Scientist: The target is the DNA repair protein RadC, from metagenomes: MEHEVFAVLFLDSQLQLIEYQEMFRGTLASAAVPPREVVKEALKLNAGAIIMAHNHPSGTAEPSSSDCNLTTQIKDALGLIDVRVLDHIVVAGDRTTSFVERGLL

The starting minibinder is: DEELLKRLEKIEEELEALGPMGDEFKYKVDFDISDPRDRRNIRGTLMIFRIRLNRRRRFAEKNGKEEVIKKVDELFEMVREIRRELRQ

Modelled complex:
Amino acid sequence: MEHEVFAVLFLDSQLQLIEYQEMFRGTLASAAVPPREVVKEALKLNAGAIIMAHNHPSGTAEPSSSDCNLTTQIKDALGLIDVRVLDHIVVAGDRTTSFVERGLL
Amino acid sequence: DEELLKRLEKIEEELEALGPMGDEFKYKVDFDISDPRDRRNIRGTLMIFRIRLNRRRRFAEKNGKEEVIKKVDELFEMVREIRRELRQ
């Protein structure tokens, strides 16, 4: 059974990787990603920036409207504590799609 | 182990040789495998490599840079091999 996995790369202010975490697992339609949990981890790790990544088990790397809404929520929440969201990467197999490259971030 | 670290360092060197693309994320490649935090971060480093490789592949495809595409695909295979070994 395929699950959507949401992962975060927590980076310091010099953009060096502090920690990689797979934070949430769920079914495709019902995955919930609570922005406050990302905020809590960013503060705990003293992160200056993050990159978010999640997979689409269906094999398409196209960002969904749900992906966009989630990105905005997390970006807004982290912006209040001066943590940058550098990109959101949608992963399908070996392929990735970057929100930044698509003009979505 | 030391062989894994050399493989990660090789991928980094080859990515650096392909040139900058505004994705100069710094990451740790001199992992201490006995450190649980470093073991988790190998997966993060591999994700960074995949992001950087995909970006270079898209640019090379758009610009007809066949030698770059070939090199990127070789590096993807190296990343895939490491990912398979970590799942065991």
């Amino acid at each position: 059974m395929e699950h959507e996995v949401f992962a975060v790369l927590f980076l310091d202010s010099q953009l060096q990787l502090i920690e990689y975490q797979e934070m949430f697992r769920g079914t495709l339609a019902s995955a919930a990603v609570p922005p406050r949990e990302v905020v809590k981890e960013a503060l705990k790790l003293n992160a200056g920036a993050i990159i978010m990544a999640h997979n689409h088990p269906s094999g398409t790397a196209e960002p969904s409207s749900s992906d966009c809404n989630l990105t905005t929520q997390i970006k807004d929440a982290l912006g209040l504590i001066d943590v940058r969201v550098l990109d959101h990467i949608v992963v399908a197999g070996d392929r990735t799609t970057s929100f930044v490259e698509r003009g979505l971030l | 182990d030391e062989e894994l670290l050399k493989r990660l360092e090789k991928i980094e060197e080859e990515l650096e040789a392909l040139g900058p693309m505004g994705d100069e994320f710094k990451y740790k490649v001199d992992f201490d495998i006995s450190d649980p935090r470093d073991r988790r971060n190998i997966r993060g480093t591999l994700m960074i490599f995949r992001i950087r490789l995909n970006r270079r592949r898209r640019f090379a495809e758009k610009n007809g840079k066949e030698e770059v595409i070939k090199k990127v695909d070789e590096l993807f295979e190296m990343v895939r091999e490491i990912r398979r070994e970590l799942r065991q």

Colleague: All structures and binding effects here come from computation, not measurement.

Scientist: What happens with Arg43 to Lys and Met47 to Leu, in the binder's second helix?

Colleague: The calculation favors the pair, which becomes the current lead. Lys43 keeps arginine's contact with target Tyr20 and salt bridge to Glu22. Leu47 rests against target Leu9, whereas methionine met Ala53 and Val91, and binder Arg37 gains a salt bridge to target Glu19. Neither mutation can be credited alone.

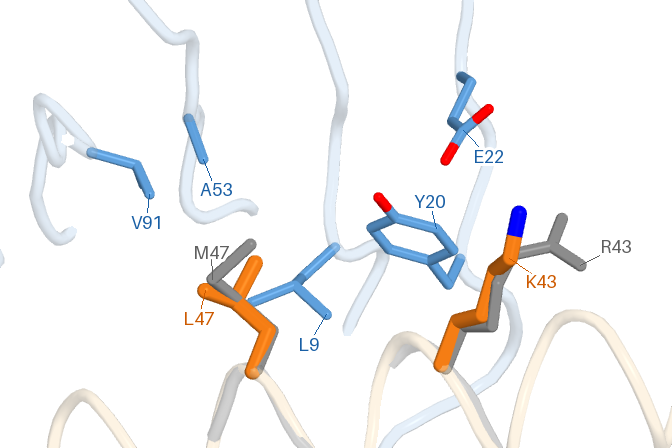
Met47 to Leu and Arg43 to Lys, with old side chains gray, new ones orange, and target Leu9, Tyr20, Glu22, Ala53 and Val91 blue. In every panel, a dashed line is a polar contact in that particular model; a bond that most other predictions lack is treated as absent in the text.

Scientist: And Asn41 to His, Ile48 to Val and Ile51 to Val, along that helix?

Colleague: That design is expected to be a much weaker binder. Asn41 hydrogen-bonds to the target backbone at Ile18 and Tyr20; histidine keeps only the Ile18 bond, and binder Arg37 loses its salt bridge. The valines still reach target Leu9 and Ile89, though with less nonpolar surface to offer.

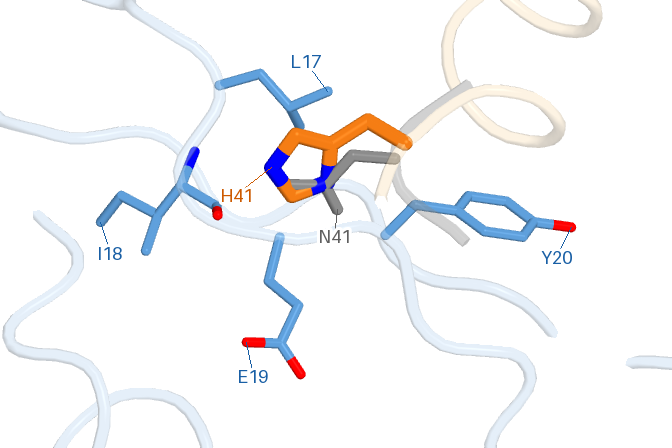
Asn41 to His beside target Leu17, Ile18, Glu19 and Tyr20.

Scientist: What about Ile48 to Trp, Asn54 to Gln and Arg58 to Val, also in the second helix?

Colleague: They are predicted to destabilize the complex greatly. Gln54 lacks asparagine's hydrogen bonds to target Asp94 and Thr96, while Val58 gives up arginine's bond to the Thr96 backbone and salt bridge to Glu101. The binder shifts, with bulky Trp48 meeting target Ile51 instead of Leu9 and Leu17.

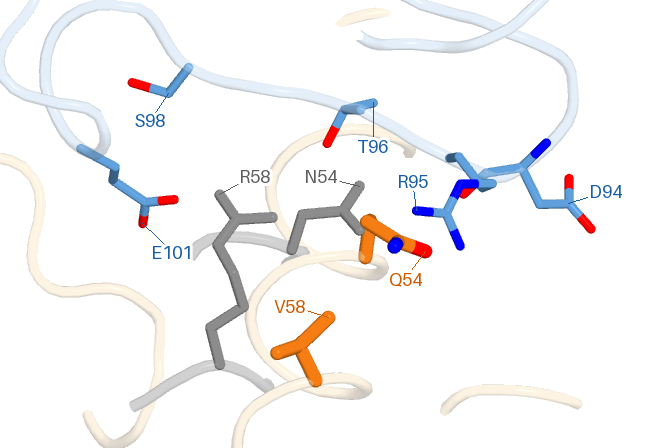
Asn54 to Gln and Arg58 to Val near target Asp94, Thr96 and Glu101.

Scientist: How do Asp23 to Ser in the binder's loop, Gly44 to Pro and Asn54 to Ile fare?

Colleague: They are strongly disfavored, and no reliable bound arrangement emerges. Asp23 has no lasting target contact to lose. Proline may distort the second helix, and isoleucine cannot make asparagine's side-chain hydrogen bonds.

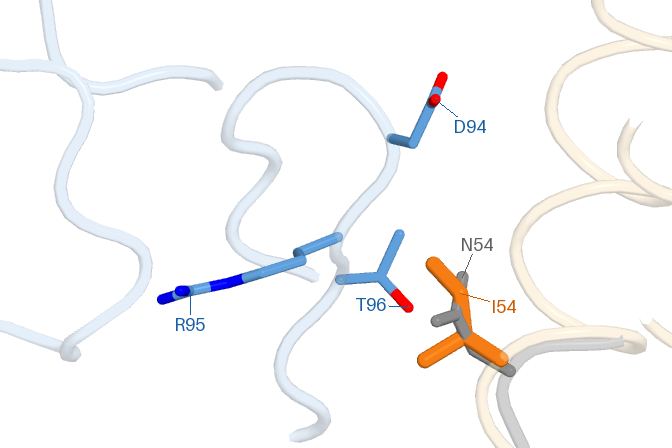
Asn54 to Ile, overlaid on the earlier pose, with target Asp94, Arg95 and Thr96.

Scientist: And Gly44 to Trp and Thr45 to Tyr, with Phe76 to His in the third helix?

Colleague: Far weaker binding is predicted, again without a trustworthy placement. In the current lead, Gly44 grazes target Leu9, Leu17 and Tyr20, Thr45 skims Leu17, and Phe76 brushes Asp94. Large rings at 44 and 45 may not fit so near the target.

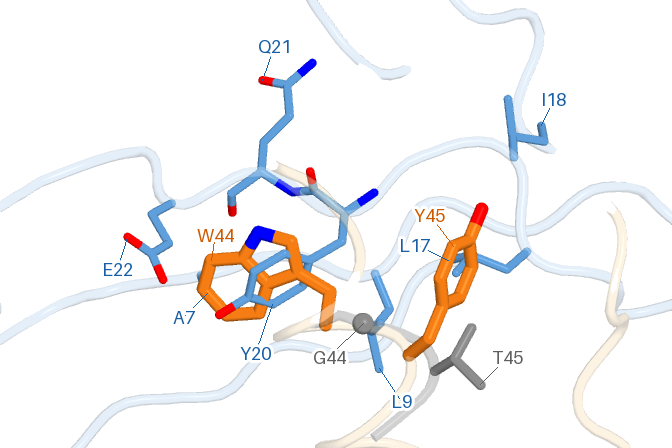
Gly44 to Trp and Thr45 to Tyr, overlaid on the earlier pose, with target Leu9, Leu17 and Tyr20.

Scientist: What do Asp23 to Pro and Leu47 to Glu do?

Colleague: The calculation heavily disfavors them. Position 23 still has no steady partner, while Glu47 takes leucine's place against target Leu9, where burying a charge is probably costly. Binder Asn54 also loses its bond to the target's Asp94 backbone.

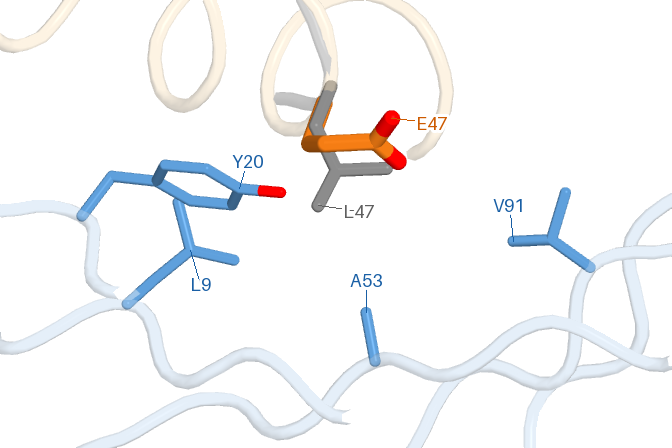
Leu47 to Glu among target Leu9, Tyr20, Ala53 and Val91.

Scientist: What about Phe25 to Tyr and Tyr27 to Val in the loop, plus Ile48 to Leu?

Colleague: These are predicted to stabilize the complex, and all join the current lead. Tyr25 keeps the contact with target Ile51 and trades Leu86 for Leu11. Position 48 retains target Leu9 but leaves Leu17, which the previously unengaged position 27 now covers. Binder Lys26 gains a backbone-to-backbone hydrogen bond with target Leu15, suggesting a better-seated loop.

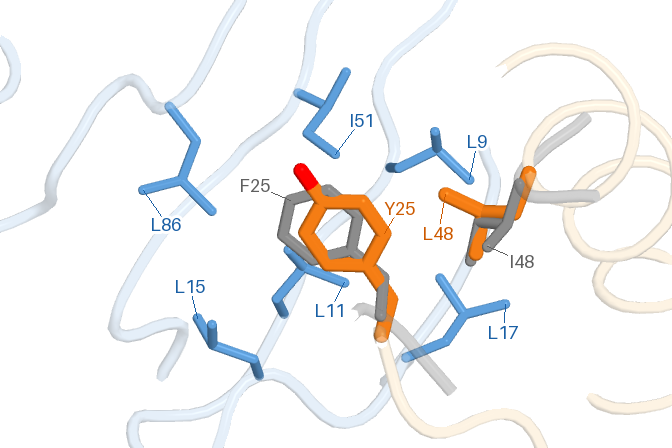
Phe25 to Tyr and Ile48 to Leu with target Leu9, Leu11, Leu17, Ile51 and Leu86.

Scientist: And Arg37 to Ile with Asn41 to Ser, in the second helix?

Colleague: A much weaker binder is expected. Ile37 touches target Glu19 but cannot pair with its charge, and serine seems too short for asparagine's bonds to the Ile18 and Tyr20 backbone. Added nonpolar contacts at binder Tyr25 and Leu48 do not compensate.

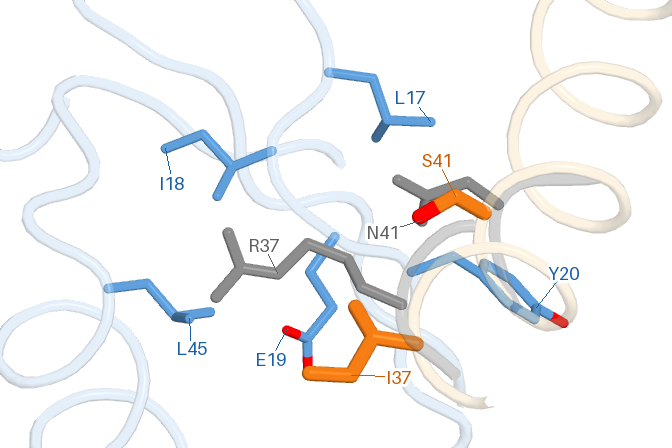
Asn41 to Ser and Arg37 to Ile near target Ile18, Glu19 and Tyr20.

Scientist: How about Leu48 to Arg and Arg50 to Tyr, with Arg83 to Asp in the third helix?

Colleague: This design is strongly disfavored. Arg48 reaches the target's Leu15 backbone but brings charge against Leu9, and binder Lys26 loses its backbone bonds to target Leu15 and Leu17. Tyr50 swaps a hydrogen bond to target Gly93 for contact with Asp94, which position 83 no longer brushes.

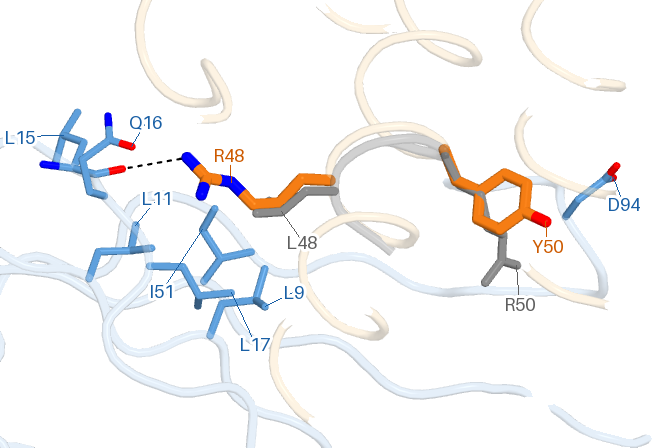
Leu48 to Arg and Arg50 to Tyr with target Leu9, Leu15, Leu17 and Asp94.

Scientist: What comes of Leu47 to Phe, Arg55 to Lys and Phe76 to Tyr?

Colleague: They are predicted to destabilize the complex severely. Phe47 extends beyond target Leu9 to Ala53, Ile89 and Val91, while positions 55 and 76 remain marginal. Yet binder Lys26 and Asn54 lose bonds to the target backbone at Leu17 and Asp94, so the ring may wedge the surfaces apart.

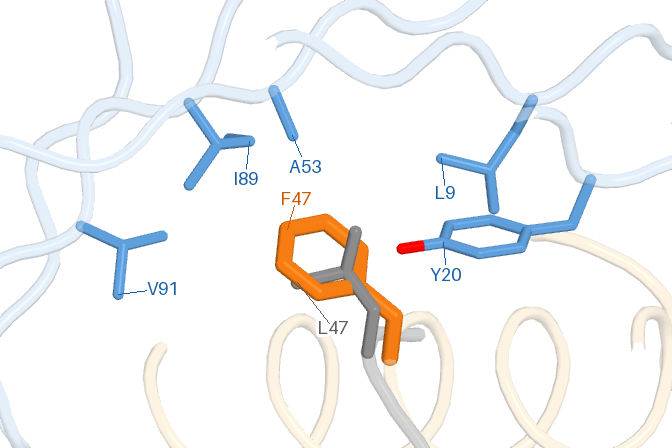
Leu47 to Phe among target Leu9, Ala53, Ile89 and Val91.

Scientist: And Lys26 to Gln, Arg37 to Ile and Arg58 to Asp?

Colleague: The calculation disfavors them. Gln26 keeps the backbone bond to target Leu15 but not Leu17. The salt bridges to target Glu19 and Glu101 vanish, and Asp58 puts a negative charge near Glu101, probably repelling it.

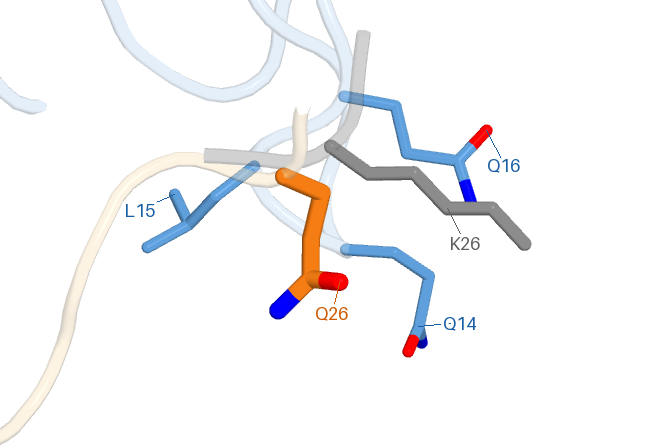
Lys26 to Gln beside target Gln14, Leu15 and Gln16.

Scientist: What about Asp1 to Ser at the binder's N-terminus and Val29 to Leu in the loop?

Colleague: This design is expected to be a stronger binder and becomes the current lead. Neither position steadily touches the target before or after, so the contacts do not explain the gain.

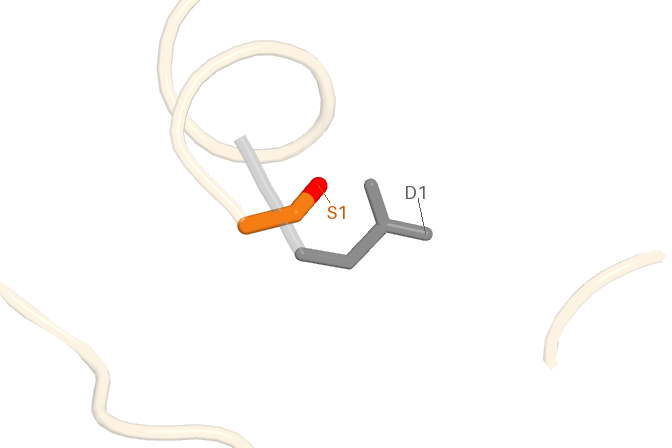
Asp1 to Ser, with no target residue near enough to draw.

Scientist: How do Arg37 to His, Thr45 to Val and Arg55 to Glu fare?

Colleague: Weaker binding is predicted. His37 hydrogen-bonds to target Glu19, but the salt bridges to it from binder positions 37 and 40 disappear. Val45, like threonine, only skims target Leu17. Glu55 replaces a salt bridge to target Glu101 with likely repulsion.

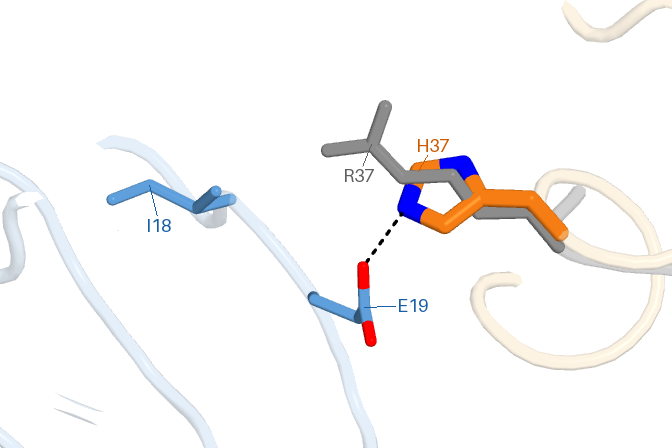
Arg37 to His beside target Ile18 and Glu19.

Scientist: And Thr45 to Trp, Arg50 to Tyr and Asn54 to Met?

Colleague: They are heavily disfavored by the calculation. Trp45 meets target Leu17 more fully, and Tyr50 bonds to the backbone of Asp94 instead of Gly93. But Met54 forfeits asparagine's hydrogen bonds, and the binder's loop lets go of target Leu17. Those losses may outweigh the added packing.

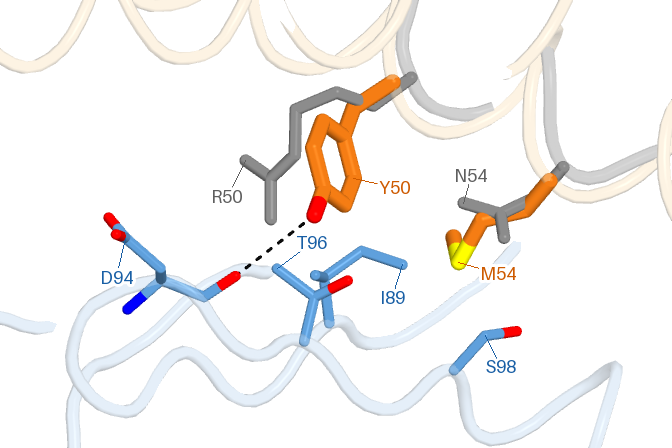
Asn54 to Met and Arg50 to Tyr, with the old binder overlaid on the new pose, near target Ile89, Asp94 and Thr96.

Scientist: What about Tyr25 to Phe, Arg40 to Ile and Arg83 to Gln?

Colleague: The set is predicted to destabilize the complex. Phe25 keeps target Leu11 and Ile51 and adds Leu86, while Ile40 leans on Tyr20. However, the arginines' salt bridges to target Glu19 and Asp94 go, as do hydrogen bonds to the Ile18 backbone, plausibly a poor trade.

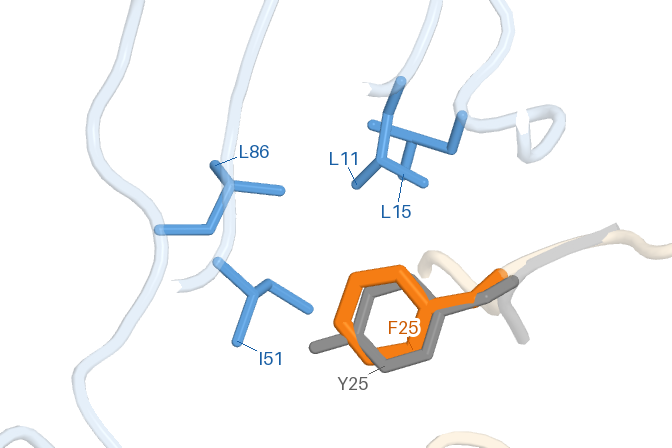
Tyr25 to Phe among target Leu11, Leu15, Ile51 and Leu86.

Scientist: And Thr45 to Val with Arg55 to Met?

Colleague: That pair is disfavored. Position 45 still just grazes target Leu17, and neutral Met55 loses the salt bridge to Glu101. This suggests the positive charge matters, although both designs that remove it also carry Val45.

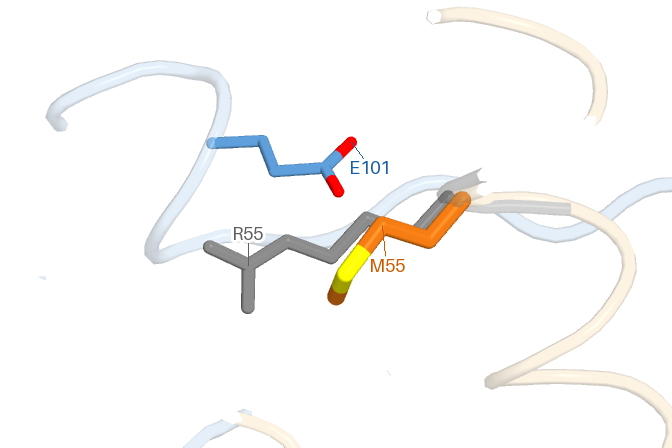
Arg55 to Met beside target Glu101.

Scientist: Which design comes out best overall?

Colleague: The one combining Asp1 to Ser, Phe25 to Tyr, Tyr27 to Val, Val29 to Leu, Arg43 to Lys, Met47 to Leu and Ile48 to Leu. It is expected to be a far stronger binder than the start, with a confidently modelled interface. Its sequence is: SEELLKRLEKIEEELEALGPMGDEYKVKLDFDISDPRDRRNIKGTLLLFRIRLNRRRRFAEKNGKEEVIKKVDELFEMVREIRRELRQ

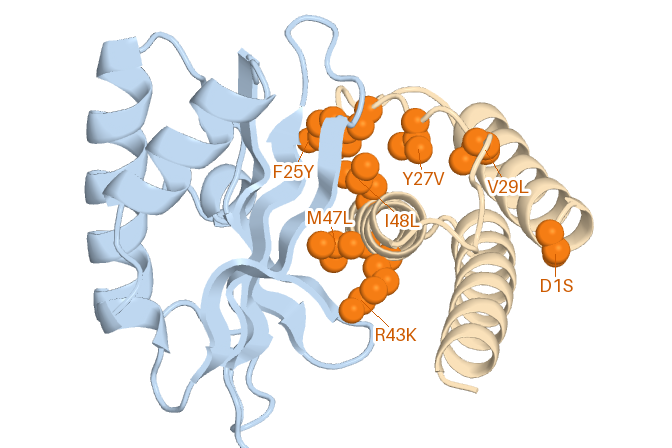
The final complex, with the target pale blue, the binder pale orange and side chains that differ from the start as orange spheres.

Scientist: So what does this target want from a binder?

Colleague: Since the mutations come in groups, individual preferences are inferences. The predictions favor a second helix with medium-sized aliphatic side chains at its center: Leu47 and Leu48 against target Leu9, and binder Ile51 against target Ile89. On either side, Asn41 and Asn54 supply amides that hydrogen-bond to the target backbone, as Arg50 also does. In the loop, aromatic Tyr25 and compact Val27 cover nonpolar target residues while Lys26 pairs backbone to backbone.

Around that center, they favor positive charges facing the target's acids: Arg37 and Arg40 at Glu19, Lys43 at Glu22, Arg55 and Arg58 at Glu101, and Arg80 and Arg83 at Asp94. They disfavor designs that replace either asparagine, put proline or bulk at Gly44, bring charges or large rings to 47 or 48, or remove or reverse the surrounding positive charges.